The target is a pyridoxamine 5'-phosphate oxidase family protein from Gemmatimonadota.

Target sequence: MHDESHRDGIEKVAELVKDIRTAMLVTQDEQGNLHSRPMGTSEAPFDGSIWFFTPADSSKVTEIAQHPRVNVAYASPSSESYLSLSGTAEVIDDRAKIRELWSPILKAWFDSAEDPNIRLIRVDVDEAEYWDTPGGKVASLIGLVKGMVIGKGADQNNDHGTVRI

Starting nanobody, numbered sequentially along the chain: QVQLQESGGGLVQAGGSLRLSCAASGTISSTDAMGWYRQAPGKEREFVATINWDGKAYYADSVKGRFTISRDNAKNTVYLQMNSLKPEDTAVYYCAVATFEALWPQYWGQGTQVTVSS

Predicted complex (target, then binder):
């Protein structure tokens, strides 16, 4: 039961994000205001963390350093799927990881993964909530992400699920 | 705050050429990429080509060797030279601007029709 629920939750989040190119990343500025912006998603399999590229001088780099709690939201109206991931963000300057996540389309912005202005944002997800009605049917929802304890913290009417660690 | 206007579309016979232009108004960051996307009837919008501020270009495999993207930073204008056109290139062509973070464009022109007859 526990192993299947853990795997099912990770697989569910991975399935929901697989074909969604854009997420909204929500950060907090120094005055406590929330800001969100579109972020391009990685094709790396979801394993509990979400990865984004960002320039080193982006305002969100400073915001994350001061306020690392973030939310990542996905919406696919065509699939009637929506996802809210809460977690802790960290800005990463790891050339090996940047090279690993690098893809040819990024050459539109930088000559190579060696450009010193490239950073990653890693969001370590600890809570997921999703709404998924594939083919127009309401599905029972429990989300699981790496490092989370799966439980029924949400409504049991099979409308959506919330998972917290 | 970025407005994009395409021009240069039209009807052309297979094997022919067209040159599309896209004029941008507003401020475009030197870290943004400008590009071309296209949408055939009943199909999803697909990537064609992008060019960064320094003139470095990236192309979809389906158009490599036939299409050339270029830009004039002084005019804030991007061009798509389309050679050896095929009927399957028939689509509405959209100019777009994409940021590094978002990867998929956040600013779009209204599009210009390209029709390639056999």

All structures and changes in binding described here are computed predictions, not measurements.

The first variant is A102L+L103F, and predicted binding worsens. Both positions lie in the binder's CDR3. L102 keeps alanine's backbone hydrogen bond with target G40 and extends its packing from P38 to M39 and G40. F103 still touches target L106 and W109, but trades G40 for F53 and F110.

Meanwhile the pose shifts, and binder F100 loses target F53 and T54. The two phenylalanines may be competing for one hydrophobic patch, though neither mutation is tested alone. The starting design remains the template, meaning the best design so far, on which the next variant is built.

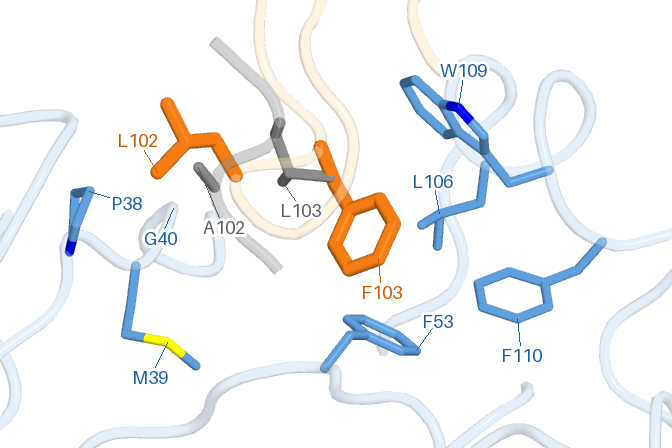
A102L+L103F beside target P38, M39, G40, F53, L106, W109 and F110, with old side chains in gray, new ones in orange and target residues in blue. The close-ups each come from a single predicted structure, whose polar contacts are dashed; the description keeps to bonds found in a majority of the models.

With A98W+F100L+W104F in place, modelled binding falls sharply. In the template's CDR3, A98 rests against target W109 and hydrogen bonds to it through the backbone, F100 covers a patch that includes target F53, P55, L106, W109 and F110, and W104 lies against target R21. The variant cannot be placed reliably, so its contacts are unknown. A tryptophan at 98 could crowd target W109, but that is only an inference. The template is unchanged.

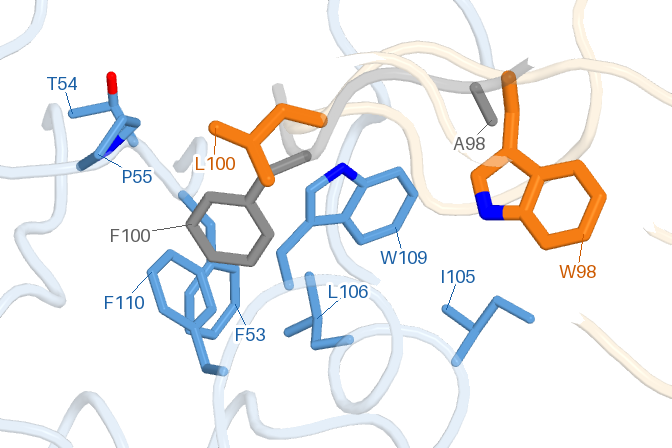
F100L and A98W with target F53, T54, P55, I105, L106, W109 and F110.

For D32L+Y58H, predicted binding to the target is much lower. Binder D32 in CDR1 only grazes target W109, while Y58 in CDR2 lays its ring against target P104 and I105. The mutations remove a charge at the first site and put a smaller, more polar ring at the second. With no trustworthy pose, there is no telling which matters more, and both are dropped.

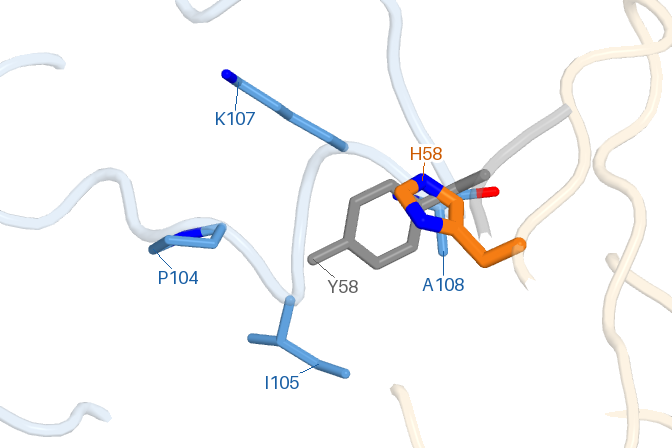
Y58H with target P104, I105, K107 and A108.

In terms of computed binding, Y58S+A98V+W104E is a long step backward from the template. It removes the aromatic rings that meet target P104, I105 and R21, and puts a branched side chain beside target W109. Glutamate could in principle pair with R21, but the complex is too uncertain to show whether it does. The template stays as it is.

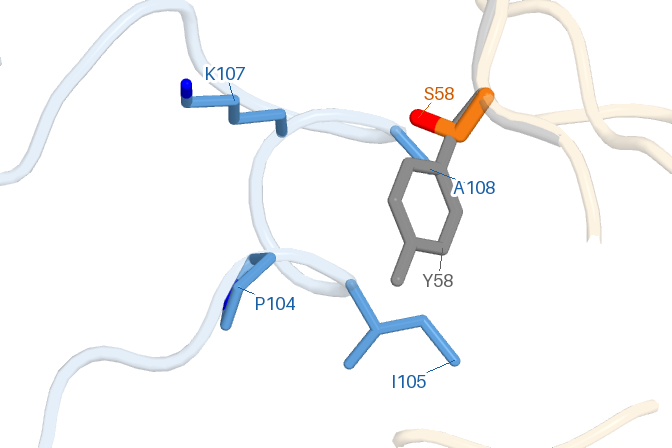
Y58S, laid onto the earlier design's pose, with target P104, I105, K107 and A108.

Carrying A33I+F100P, the nanobody is expected to bind worse. Binder A33 in CDR1 sits against target A108 and W109, where isoleucine would need more room. Proline at 100 takes away the ring covering the hydrophobic patch and constrains the CDR3 backbone. Either could account for the loss, but no dependable pose emerges, and neither mutation is kept.

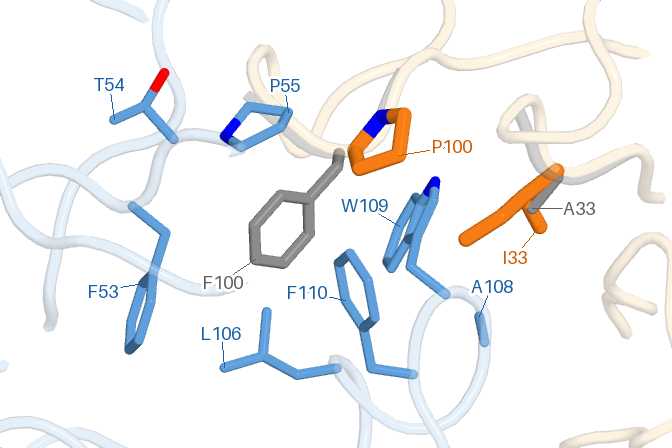
A33I+F100P, laid onto the earlier design's pose, with target F53, P55, L106, A108, W109 and F110.

Next is D32W on its own, and predicted binding worsens greatly. The aspartate makes only glancing contact with target W109, and the variant has no reliable placement, so the contacts do not explain the size of the loss. Since the D32L combination also fares badly, this CDR1 position may need a small or polar residue. D32 stays.

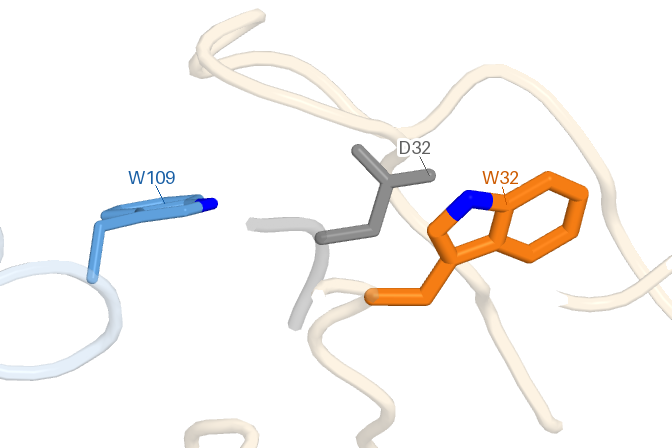
D32W, laid onto the earlier design's pose, with target W109.

With Y58I in place, modelled binding stays about level. Where the tyrosine lies against target P104 and I105, isoleucine touches K107 and A108, further along the same helix. One set of contacts seems to substitute for the other, which suggests that the aromatic ring is dispensable. Without a clear gain, the template is retained.

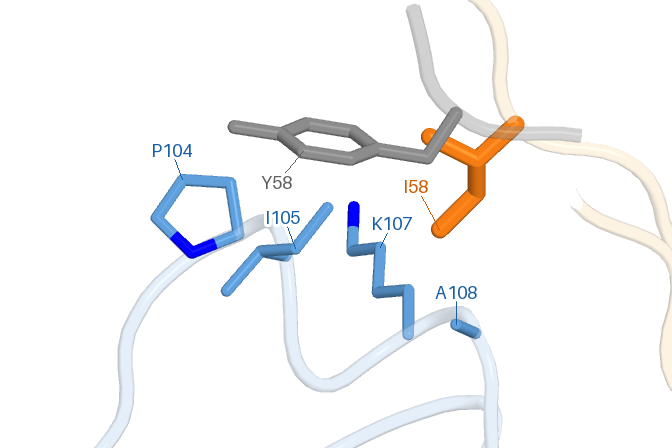
Y58I with target P104, I105, K107 and A108.

For A98D+A102R, computed binding is far lower. Both CDR3 alanines sit directly against the target, A98 at W109 and A102 at P38, and both make backbone hydrogen bonds. Larger, charged side chains are probably hard to accommodate in such close quarters, where they would have to shed water. The variant's pose is too doubtful to confirm this, and the pair is discarded.

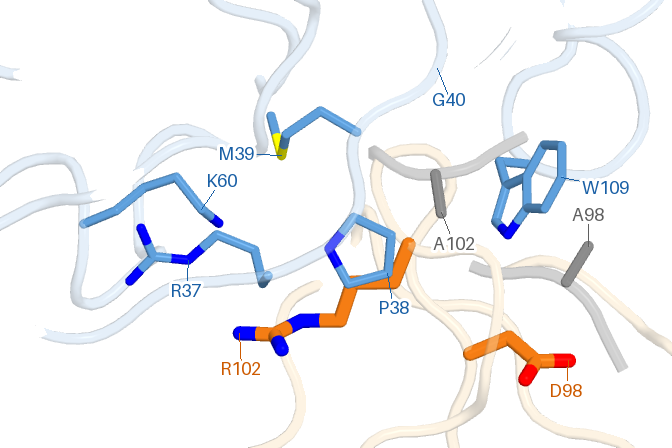
A98D+A102R with target R37, P38, M39, G40, K60 and W109.

In terms of predicted binding, Y58S+F100L is an improvement over the template. Binder S58 touches target K107 in place of P104 and I105, and L100 keeps only P55 and W109 from the phenylalanine's broad patch. The pose shifts and new hydrogen bonds form: from the binder's T31 backbone to target W109, from binder N52 to the backbone of target A108, and from the binder's E101 backbone to target K60. E101 also gives up its backbone bond with target G40 and its packing against M39 and T54.

The smaller side chains may let the nanobody settle into a better position, although the credit cannot be divided between them. Each also appears in an earlier losing combination, so a poor result for a group need not condemn all its members. This variant becomes the template.

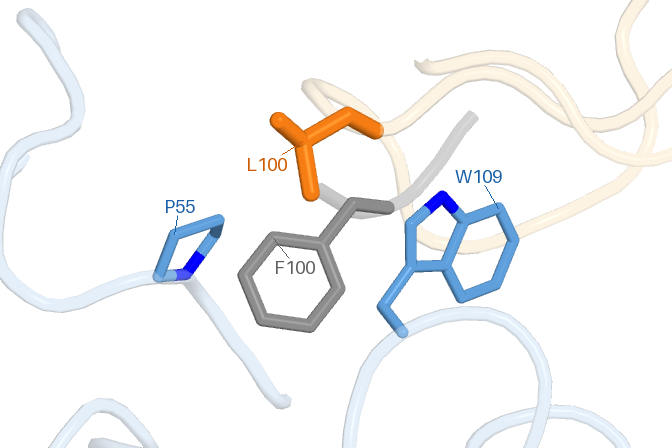
F100L, with the old binder laid onto the new pose, beside target P55 and W109.

Given L100A, the nanobody is expected to bind about as well as before. Alanine still touches target W109 but no longer reaches P55. Elsewhere, binder A98, E101 and A102 gain packing against target I105, R37 and M39 respectively. Against that, binder E44 loses a salt bridge with target R21, and E101 loses hydrogen bonds to target S58 and K60. The changes appear to cancel, implying that hydrophobic bulk at 100 matters little in this pose. The template keeps L100.

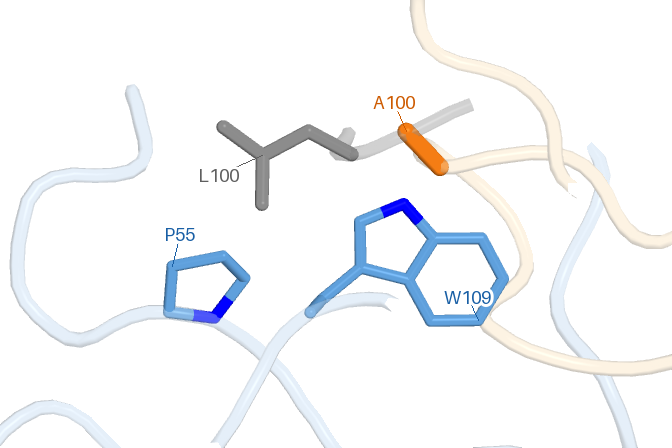
L100A with target P55 and W109.

The mutation to consider now is L100R, and predicted binding improves. Arginine preserves the leucine's contacts with target P55 and W109 and adds a salt bridge with target D57. Binder Q106 also gains a hydrogen bond to the backbone of target P38. Arginine probably suits this spot because its hydrocarbon stem can pack as leucine does while its charged tip reaches the nearby acid. R100 goes into the template.

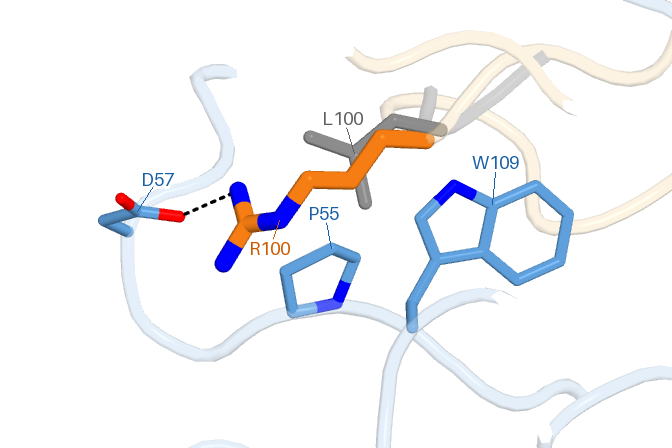
L100R with target P55, D57 and W109.

With T99I+Q106I in CDR3, modelled binding rises. Binder I99 only brushes target P38 and W109, much as threonine brushes W109. I106 stays against target P38 but cannot make the glutamine's hydrogen bond. Elsewhere, binder E101 gains packing and a salt bridge with target R37, framework residue F47 meets target I105, and binder W104 loses target M39.

A nonpolar side chain is a reasonable partner for a proline ring, but the benefit may equally come from those indirect changes. Both mutations are carried forward.

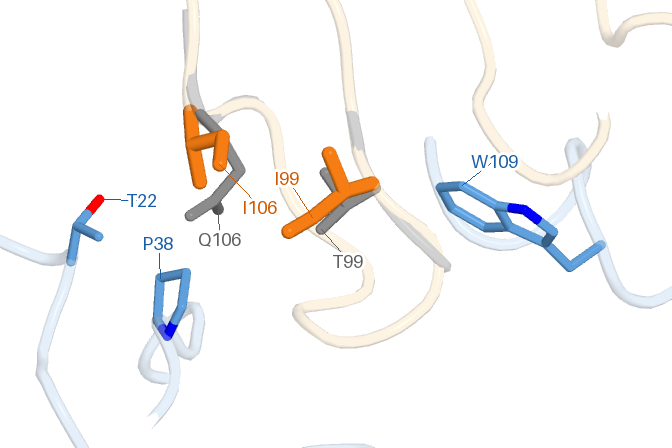
T99I+Q106I, with the old binder laid onto the new pose, beside target T22, P38 and W109.

For M34F+D54G+W104F, computed binding is higher. Neither position 34 in CDR1 nor position 54 in CDR2 makes lasting contact with the target, before or after. Binder F104 keeps the tryptophan's contacts with target R21 and G40 but loses I105, and binder A102 loses its backbone hydrogen bond with target G40. These contacts do not account for the gain, which might instead reflect the shape of the binder's own loops. All three mutations join the template.

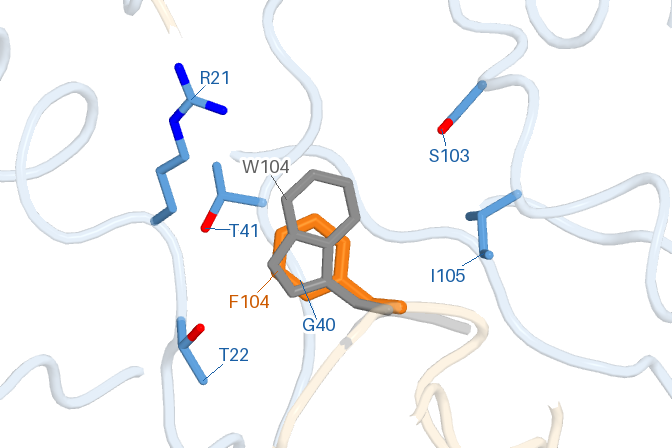
W104F with target R21, T22, G40, T41, S103 and I105.

In terms of predicted binding, A98P is a step backward. Proline touches target I105 and W109 just as alanine does, but binder A33 loses its contact with W109, while binder Y37 gains one with I105. Proline restricts the backbone and lacks an amide hydrogen, so it may disturb how the loops fit around the target's tryptophan. The template keeps A98.

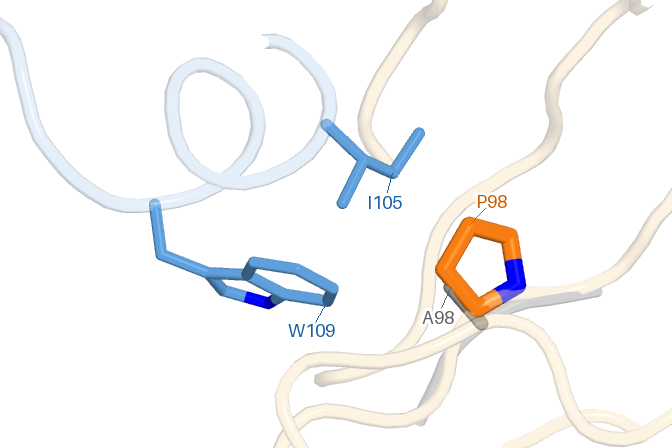
A98P with target I105 and W109.

Carrying R100K+E101Y+I106Y, the nanobody is expected to bind far worse. K100 touches target W109 but loses P55 and the salt bridge with D57. Replacing E101 removes its salt bridges with target R37 and K60, and the hydrogen bonds to target S58 and K60 go too. Y101 lies instead against target F53, P55, W109 and F110, while Y106 moves from target P38 to R21.

The pose shifts, with binder L103 losing target T54 and P55 and binder A98 losing W109. The lost charge pairs and a tyrosine intruding on the hydrophobic patch are likely causes, though no single mutation can be blamed. The template stands.

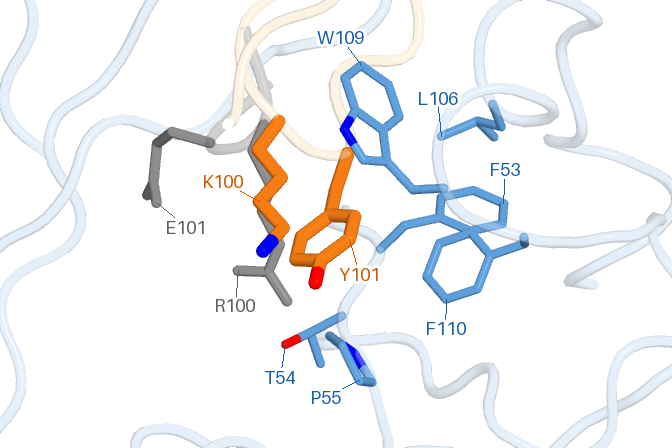
E101Y and R100K, with the old binder laid onto the new pose, beside target F53, T54, P55, L106, W109 and F110.

The best design overall is the starting nanobody with M34F+D54G+Y58S+T99I+F100R+W104F+Q106I. It is predicted to bind far better than the start, and its interface is modelled with confidence.

Final sequence: QVQLQESGGGLVQAGGSLRLSCAASGTISSTDAFGWYRQAPGKEREFVATINWGGKASYADSVKGRFTISRDNAKNTVYLQMNSLKPEDTAVYYCAVAIREALFPIYWGQGTQVTVSS

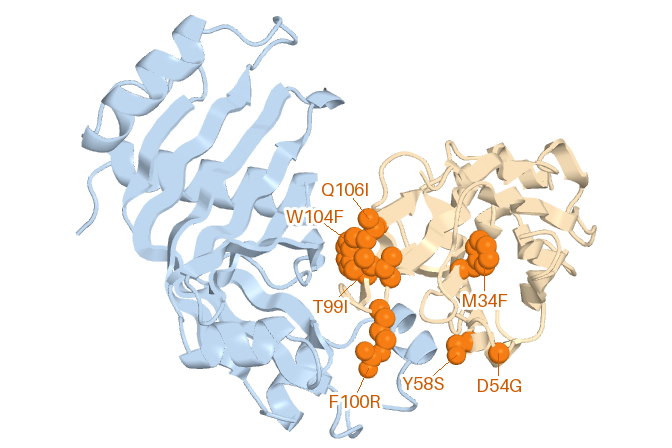
The whole final complex, with the target in pale blue, the binder in pale orange and the side chains that differ from the start as orange spheres.

The predictions favor a binder that fits closely around target W109, with alanines at 33 and 98 and a backbone hydrogen bond from T31. Binder L103 covers the neighboring patch of target F53, T54, P55, L106, W109 and F110, which F100 contacts at the start. Along the target's P104 to A108 stretch, binder F47 and T50 supply packing, N52 and K56 hydrogen bond to the backbone, and a small serine suffices at 58. Nonpolar A102, F104 and I106 meet the target's P38 to G40 strand and R21.

Around that core, the models favor complementary charges: binder R100 with target D57, E101 with target R37 and K60, K56 with target D111, and E44 with target K18, although E44 also sits near the like-charged target E43. Of these, arginine at 100 has the clearest support, since its predicted gain comes from a single mutation.

The predictions argue directly against tryptophan at 32 and proline at 98. On the weaker evidence of combined mutations, they also disfavor enlarging or charging the alanines at 33, 98 and 102, putting phenylalanine at 103, and trading the glutamate at 101 for an aromatic ring.